The starting design was a 68-residue minibinder with four helices, modelled against transaldolase.

Target sequence: MKIFLDTCDIDTIKRYHEIGFVDGITTNPSIIAYSGLSIFQAVRTICEIIKTSISVEVISAGIEEMIEEAIEYRKLGEQVTIKLPLTTEGLIVCKKLSSKGISVNMTLCFSPSQAILAARMGADYVSPFIGRLDDIGQSGLKLIADICEIYSNYPSIKTQIIAASVRNNEHFIESAKLGVDIATISPNLLNNLINHDLTKKGLEIFMNDWKNSRQN

Starting binder: MSEEERLEQAIRSFARMLLKREARRSGGSDALASLNDEEFDRLVDEVIRRDGFMRRFRRYRRFRARLQ

Computed backbone of the complex, before any changes:
């Protein structure tokens, strides 16, 4: 399973990229608005660091405006993947961009039928959301499992599955067990996935044993 | 659909998932996507015949049941 980092924070991206934890970047309008950067400044800077997929969401409402916006973002780097919402307009734009060889990530996926339509329109990625389904008493992990199973029936489907709205260790691990292609996670979650209390306690025991020897 | 037919479909679905995951790991996804239905079904049959396949399948079935 590949790991995408869901952020536009340049210092964080650099740090985790240097470690080797980053297989791609996802952004959204909220993350970029919070940064204080223009979308073009943020994406251009990220493109200098990350040569794998960088998802950038279009904010225009009309089909032609969405296409024009997508083309402008693609000028920033070949690795730019256009994020589109799973709406009628988003699916139409997805088909158009895919015919031009532009990579597309269909986001806000909440059902298996939406994932089927995204693949039909030539999406490179589909992003099912786990935590938001859980919030309304539905199993987000069941959505992941259903999409994985459905796509496996059709070897011609190349659309990769990005587990999104990943909130905790359970979502991350259970998505990996189901065999999703990618998980996109916040920097805070990635840090929490690294840490374990028994690792910390084990190191304390070893350091104390070393201090109590004549090896200090 | 009979219970036997449902079970066979579930077995084949799991075998297809294993094939697709292996192709992704090895960089063989394009080759897998180019197969006709008969060629693909032969690979599925080979996966089902592997030692330990039914044990892996039953483990997957139990995992899916917990997601309800």
């Amino acid at each position: 399973m590949k790991i995408f980092l869901d952020t536009c924070d340049i210092d964080t991206i650099k740090r985790y990229h240097e470690i080797g934890f980053v297989d791609g970047i996802t952004t959204n309008p909220s993350i970029i608005a919070y940064s204080g950067l223009s979308i073009f400044q943020a994406v251009r800077t990220i493109c200098e660091i990350i040569k794998t997929s960088i998802s950038v969401e279009v904010i225009s409402a009309g089909i032609e405006e969405m296409i024009e916006e997508a083309i402008e973002y693609r000028k920033l780097g070949e690795q730019v993947t256009i994020k589109l919402p799973l709406t009628t307009e988003g699916l139409i734009v997805c088909k158009k961009l895919s015919s031009k060889g532009i990579s597309v990530n269909m986001t806000l996926c909440f059902s298996p039928s939406q994932a089927i339509l995204a693949a039909r329109m030539g999406a490179d990625y589909v992003s099912p959301f786990i935590g938001r389904l859980d919030d309304i008493g539905q199993s987000g992990l069941k959505l992941i499992a259903d999409i994985c199973e459905i796509y496996s029936n059709y070897p011609s489907i190349k659309t990769q599955i990005i587990a999104a709205s990943v909130r905790n260790n359970e979502h991350f691990i259970e998505s990996a067990k189901l065999g999703v292609d990618i998980a996109t996670i916040s920097p805070n979650l990635l840090n929490n996935l690294i840490n374990h209390d028994l690792t910390k306690k084990g190191l304390e025991i070893f350091m104390n044993d070393w201090k109590n020897s004549r090896q200090n | 659909m009979s219970e036997e037919e449902r079970l066979e479909q579930a077995i084949r679905s799991f075998a297809r998932m294993l094939l697709k995951r292996e192709a992704r790991r090895s960089g063989g996804s394009d080759a897998l996507a180019s197969l006709n239905d008969e060629e693909f079904d032969r690979l599925v049959d080979e996966v089902i015949r592997r030692d330990g396949f039914m044990r892996r399948f039953r483990r997957y079935r139990r995992f899916r049941a917990r997601l309800q």

Binder helix 1 lay along the target from Cys148 through the loop carrying Pro155, and also reached Asp181. Helix 4 sat against the target helices bearing Lys142 and Leu178, while helices 2 and 3 touched the loop. All structures here, and all gains, losses and ties, are computational estimates rather than measurements. Each round mutated the incumbent, meaning the best binder so far.

## Round 1: F40I

Phe40, in binder helix 3, packed against target Pro155. With isoleucine there, the predicted hold was looser, and the starting design stayed. No reliable pose emerged. Aromatic rings stack well on proline, and a shorter, branched side chain probably could not supply that flat face.

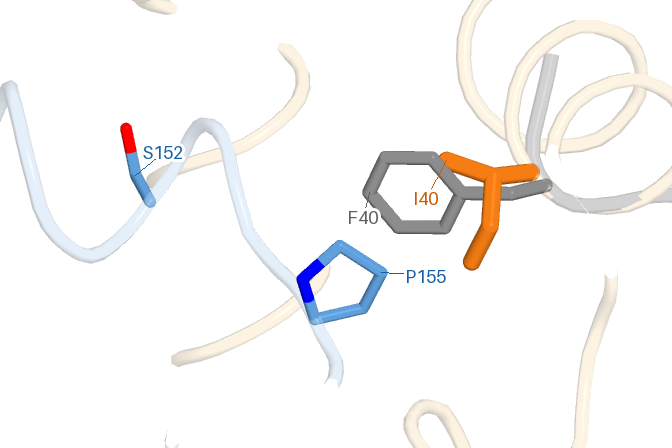
F40I overlaid on the earlier pose near target Ser152 and Pro155, with the old side chain gray, the new one orange and target residues blue. Dashes in these pictures mark polar contacts in a single prediction; the text goes by what most predictions agree on, which may be fewer bonds.

## Round 2: M17T

Met17, in binder helix 1, rested on target Cys148, Glu149 and Ser152. Binding was predicted to weaken, so the mutation was dropped. The variant could not be placed with confidence. Threonine likely lacked the reach and flexibility to cover that stretch of helix.

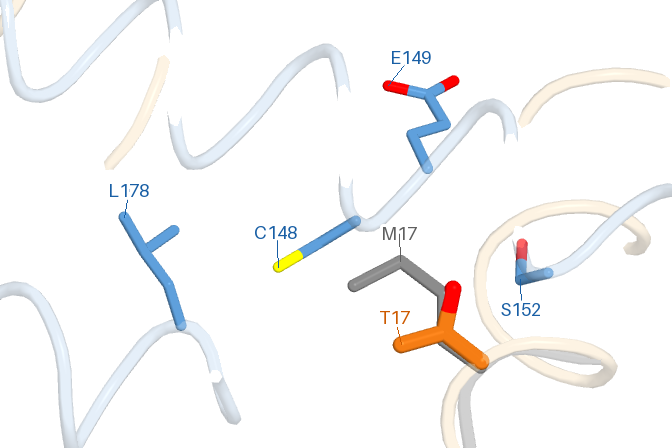
M17T overlaid on the earlier pose beside target Cys148, Glu149, Ser152 and Leu178.

## Round 3: S13K/L67V/Q68Y

Binder Ser13 hydrogen-bonded to target Glu149. At the binder's far end, Leu67 packed on target Leu141, Lys142 and Leu178, and Gln68 grazed Lys142. The model expected diminished binding, and the incumbent stood. The pose was uncertain. Valine may have fallen short of the hydrophobic patch, but the mutations were not tested separately.

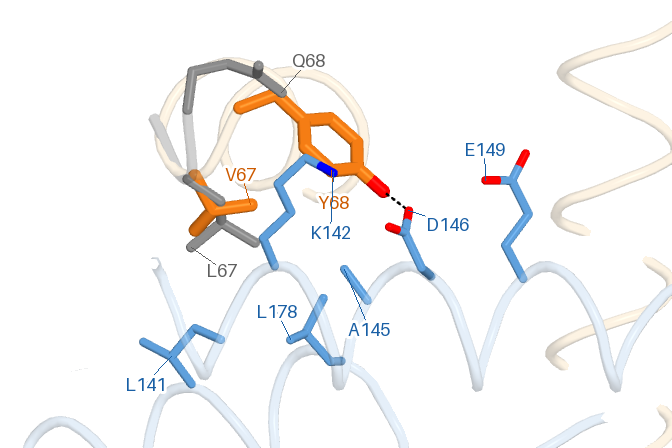
L67V and Q68Y near target Leu141, Lys142 and Leu178.

## Round 4: S13H/K20L/L67I

Alongside new substitutions at binder Ser13 and Leu67, this round replaced Lys20, which hydrogen-bonded to the backbone of target Tyr151, Tyr154 and Ile157. Predicted affinity went down, and nothing was kept. There was no trustworthy pose. Leucine cannot donate side-chain hydrogen bonds to backbone carbonyls, making K20L a plausible contributor.

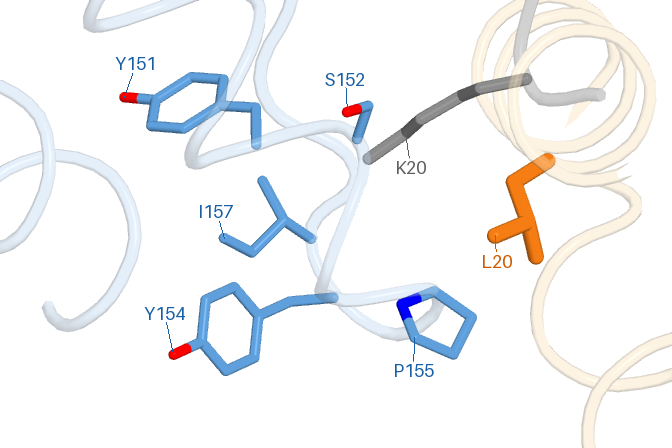
K20L beside target Tyr151, Tyr154 and Ile157.

## Round 5: A33Y

Ala33, in binder helix 2, only brushed target Pro155, Ser156 and Lys158. The modelled grip loosened, so alanine stayed. The complex had no well-defined arrangement. My guess is that a tyrosine ring was too bulky so close to the loop.

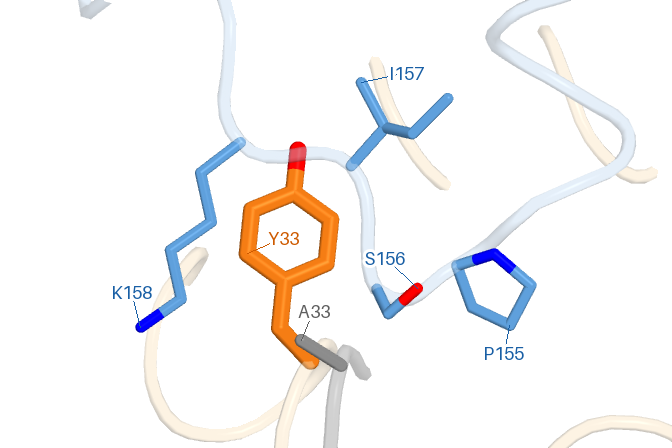
A33Y next to target Pro155, Ser156, Ile157 and Lys158.

## Round 6: R16K/R21P/F63V

Binder Arg16 packed on target Ser152 and Asn153 and hydrogen-bonded to the latter. Arg21 skimmed target Lys177, Leu178 and Gly179, while Phe63 lay on Glu174, Lys177 and Leu178. The prediction was weaker binding, and the set was discarded. No convincing pose was found. Proline inside helix 1 was an obvious suspect, since it interrupts helical backbone hydrogen bonding.

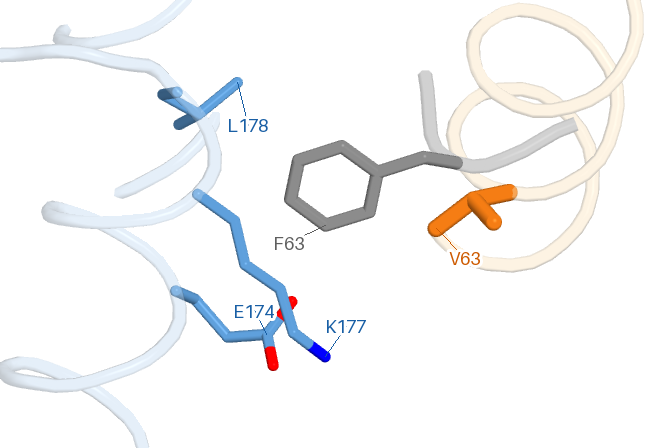
F63V overlaid on the earlier pose by target Glu174, Lys177 and Leu178.

## Round 7: G28L/F63V/Q68D

Gly28, in binder helix 2, had no lasting target contact, Phe63 covered the patch around target Leu178, and Gln68 just reached Lys142. Expected binding was diminished, leaving the incumbent in place. The placement was again unreliable. Valine offers less packing surface than phenylalanine, but the contacts did not establish a cause.

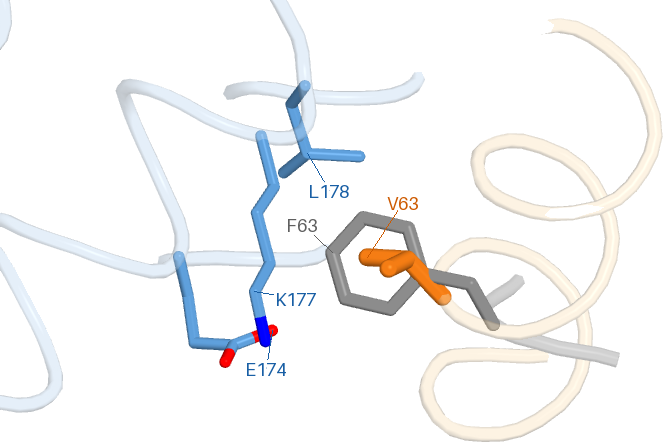
F63V facing target Glu174, Lys177 and Leu178.

## Round 8: F63Y/R64A/L67A

All of these sat in binder helix 4. Between the packing residues Phe63 and Leu67, Arg64 formed salt bridges with target Asp146 and Glu149 and rested on Ala145, close to the similarly charged Lys142. Computed affinity fell, and the variant was set aside. It lacked a dependable pose, plausibly because the alanines removed charge pairing and hydrophobic bulk together.

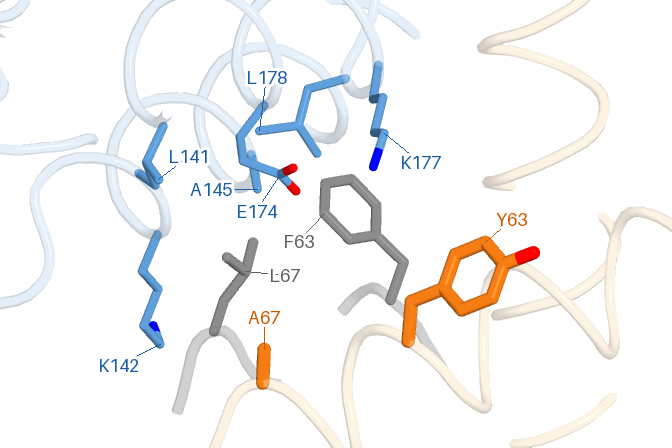
F63Y and L67A overlaid on the earlier pose near target Leu141, Lys142, Lys177 and Leu178.

## Round 9: S13K/F63L/R64V

Binder Ser13 and Arg64 both engaged target Glu149, and Phe63 leaned on Leu178 and its neighbours. The predicted hold was looser, so the starting design remained. The model settled on no clear pose. Valine cannot form arginine's salt bridges, and lysine at 13 evidently did not compensate.

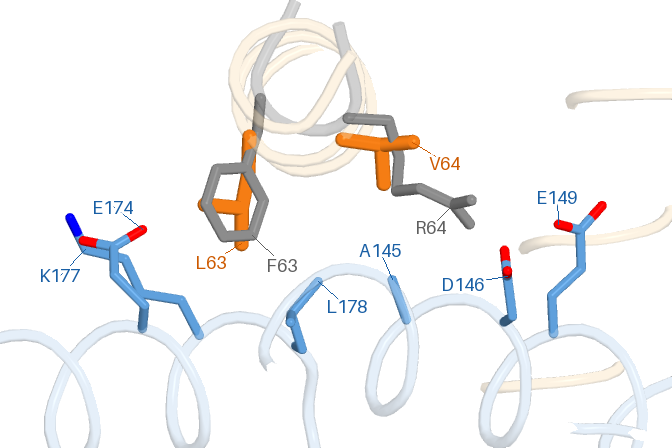
F63L and R64V near target Asp146, Glu149 and Leu178.

## Round 10: D37Q

Asp37, in binder helix 3, made no persistent contact with the target. Predicted binding improved, and this became the incumbent. Gln37 made no persistent contact either, though binder Arg64 no longer sat close to target Lys142. That shift may be incidental, and the contacts offered no direct explanation.

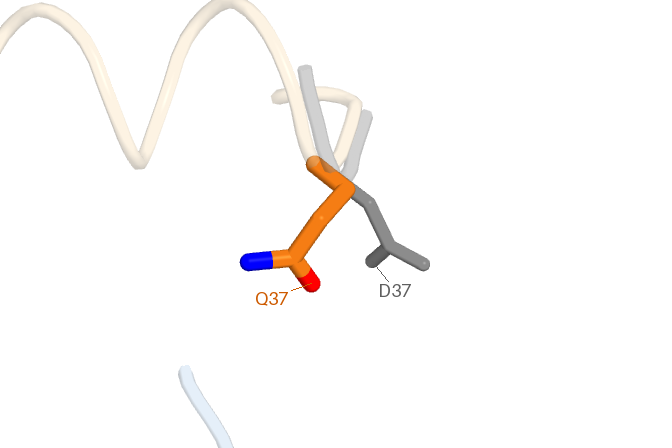
D37Q, with no target residue close enough to draw.

## Round 11: S13T/G28L/F40Y

Binder Ser13 hydrogen-bonded to target Glu149, Gly28 stood clear, and Phe40 lay on Pro155. The model expected improved binding, and all three mutations were carried forward.

Tyr40 kept the proline packing and added a hydrogen bond to the backbone of target Ser152. Thr13 packed on Glu149, which gained a hydrogen bond from binder Tyr60, while Leu28 stayed off the interface. Keeping the ring and adding a hydroxyl looks like a sensible fit at 40, although it was not isolated.

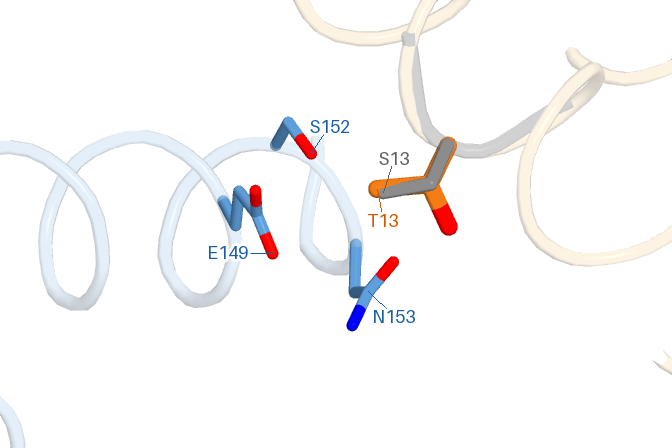
S13T beside target Glu149, Ser152 and Asn153.

## Round 12: E22L/S29A/L32V

Binder Glu22 and Ser29 had no regular target partners, and Leu32 grazed target Pro155. Predicted affinity went up, giving a new incumbent. The replacements made essentially the same contacts, but binder Lys20 now also packed on Pro155. The benefit may have been indirect, through how helices 1 and 2 settled against the loop.

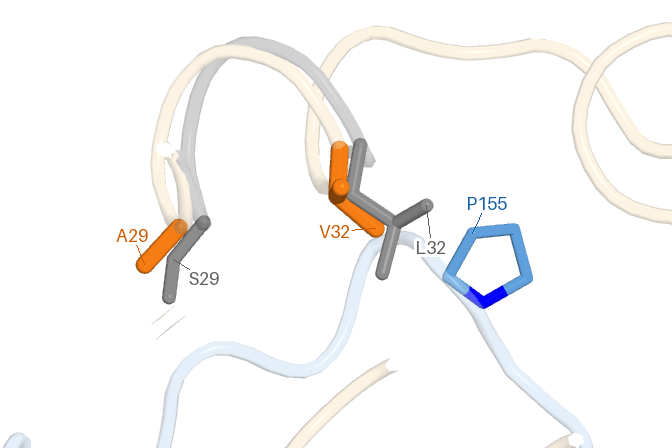
L32V and S29A near target Pro155.

## Round 13: K20N/Q37E/Y60R

Binder Lys20 bonded to the target loop's backbone and packed on Ser152 and Pro155. Gln37 lightly touched target Asn153 and Pro155, and Tyr60 hydrogen-bonded to Glu149. The modelled hold was far looser, and the incumbent survived. No credible pose remained. Asparagine can donate hydrogen bonds but is short and uncharged, so it probably could not replace lysine. The other mutations may also have mattered.

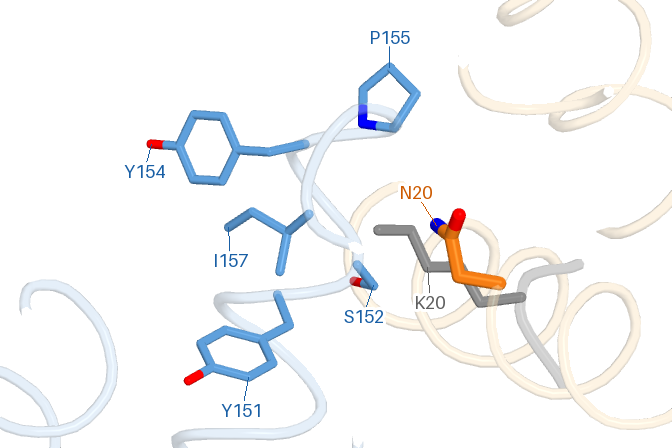
K20N overlaid on the earlier pose beside target Tyr151, Tyr154 and Ile157.

## Round 14: A10G/S26N/L43A

Binder Ala10 and Ser26 in helix 1, and Leu43 in helix 3, all lacked stable target contacts. Binding was predicted to improve, and the set was adopted. The new residues also stayed off the target, so the contacts left this gain unexplained.

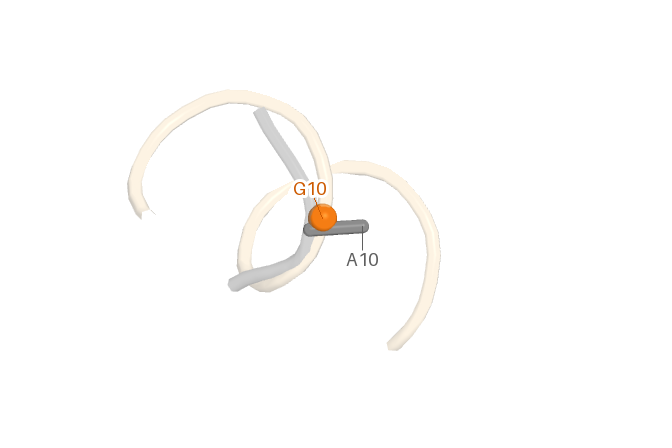
A10G, with no target residue within drawing range.

## Round 15: D41E/R50S/Q68D

Binder Asp41 in helix 3, Arg50 in a loop and the terminal Gln68 had no consistent partners on the target. Expected binding improved, and this variant took over.

Asp68 grazed target Lys142, while Glu41 and Ser50 stayed clear. Binder Gln37 gained a hydrogen bond to the backbone of target Asn153, and Arg64 was again close to Lys142. The new bond or the acid near that lysine may have helped. Q68D had also appeared in round 7, so its value could depend on context.

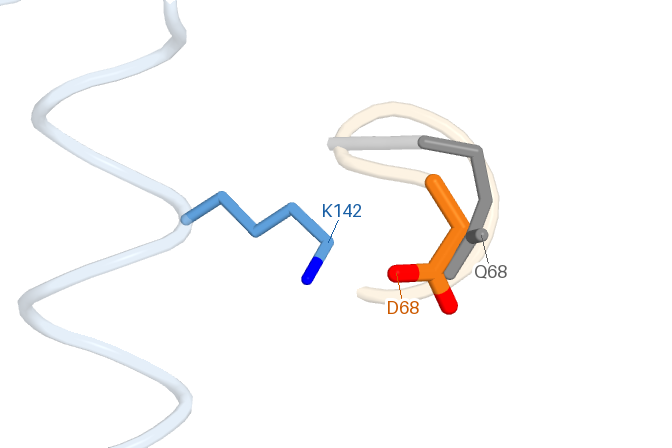
Q68D near target Lys142.

## Round 16: R16K/A29L/Q37R

Binder Arg16 packed on target Ser152 and hydrogen-bonded to Asn153, whose backbone also engaged Gln37. Ala29 skimmed target Lys158. Computed affinity dropped sharply, and the mutations were rejected.

Lys16 kept only the Ser152 packing, and neither Leu29 nor Arg37 held a contact. Binder Lys20 also lost its packing on Ser152 and Pro155, as did Ala33 on Lys158. Losing the bonds to Asn153 likely loosened the fit along the loop.

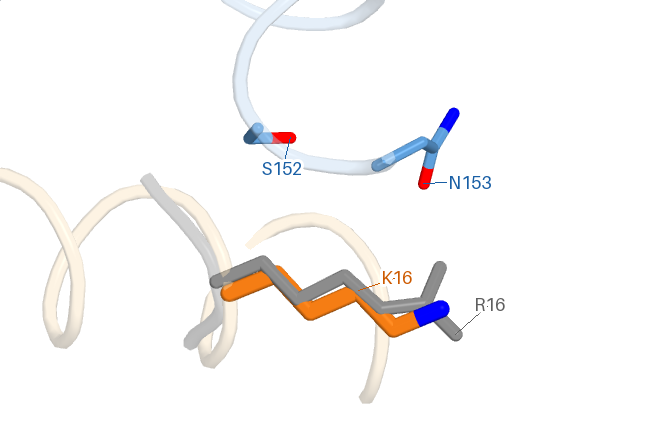
R16K beside target Ser152 and Asn153.

## Round 17: R21A/R24E/Y40R

Binder Arg21 hydrogen-bonded to the backbone of target Leu178 and packed on Gly179. Arg24 bonded to the Lys158 backbone, packed on Gln160 and Asp181, and formed a salt bridge with Asp181. Tyr40 engaged Ser152 and Pro155.

The predicted hold was much looser, so nothing carried over. The binder had no reliable placement. Glutamate at 24 would face another acid, and losing Arg21 and the ring at 40 probably compounded that.

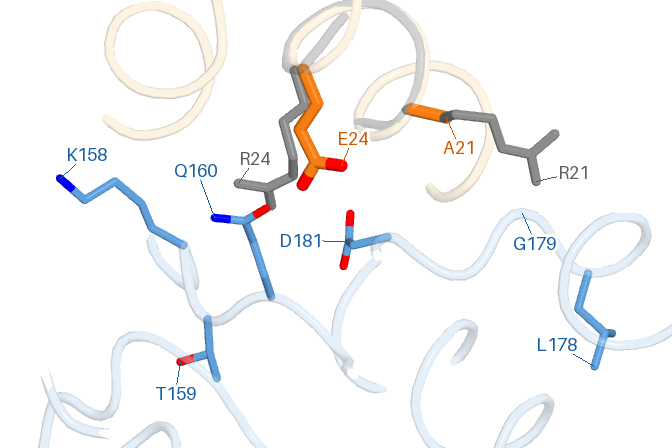
R24E and R21A overlaid on the earlier pose near target Lys158, Leu178 and Asp181.

## Round 18: R21K/Y60W/F63V

Binder Arg21 bonded to the target Leu178 backbone, Tyr60 bonded to Glu149, and Phe63 covered Glu174, Lys177 and Leu178. Predicted binding was about unchanged, and the incumbent was retained.

Lys21 only brushed target Gly179, and binder Arg24 lost its packing on Asp181. Val63 kept Lys177 and Leu178, Trp60 packed on Glu149 and Leu178, and Arg64 gained packing on Lys142. Tryptophan may have supplied the surface that valine gave up, which the F63V variants of rounds 6 and 7 lacked.

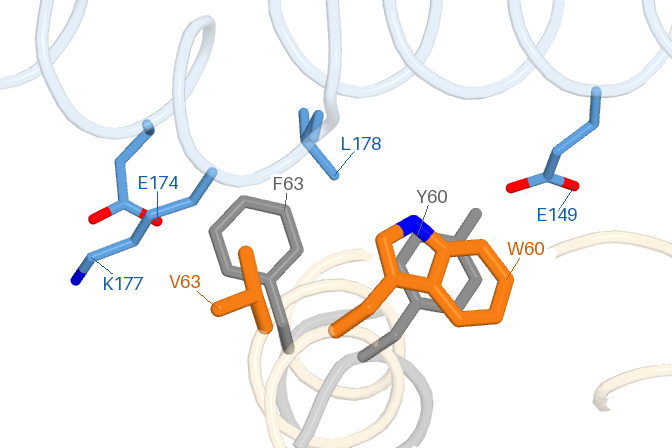
F63V and Y60W near target Glu149, Lys177 and Leu178.

## The best design and what the target favored

The best design came from round 15, combining the mutations of rounds 10, 11, 12, 14 and 15. Its predicted binding was far better than the start's, with a confidently modelled interface.

Final binder: MSEEERLEQGIRTFARMLLKRLARRNGLADAVASLNQEEYERAVDEVIRSDGFMRRFRRYRRFRARLD

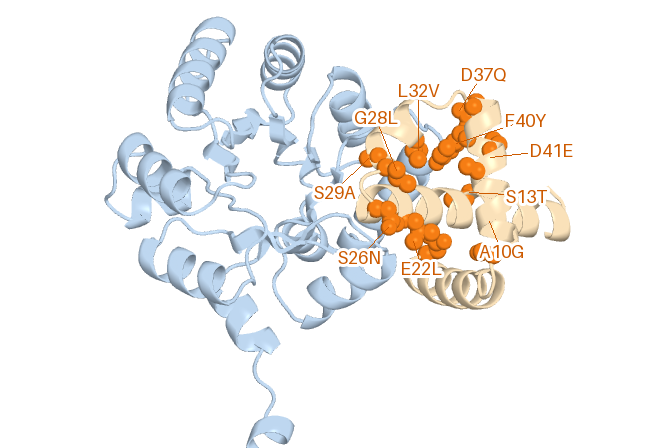
The final complex, with the target pale blue, the binder pale orange and side chains that differ from the start as orange spheres.

Along the target loop and nearby surface, the predictions favored long binder side chains that donate hydrogen bonds: Lys20, Arg21 and Arg24 to backbone, and Arg16 and Gln37 to Asn153. They also favored complementary charges, with binder Arg24 on target Asp181, Asp30 on Lys158, Arg64 on Asp146 and Glu149, and Arg66 on Glu174.

For packing, they favored methionine at binder position 17, an aromatic ring at 40 over target Pro155, and Phe63 and Leu67 around target Leu178. Small residues suited 13 and 33, and Tyr60 added a hydrogen bond to target Glu149.

The clearest things to avoid, each tested alone, were threonine at 17, tyrosine at 33 and isoleucine at 40. Combined mutations also argued, less directly, against replacing Arg16, Lys20, Arg64 or Leu67, placing proline in helix 1, or facing target Asp181 with an acid.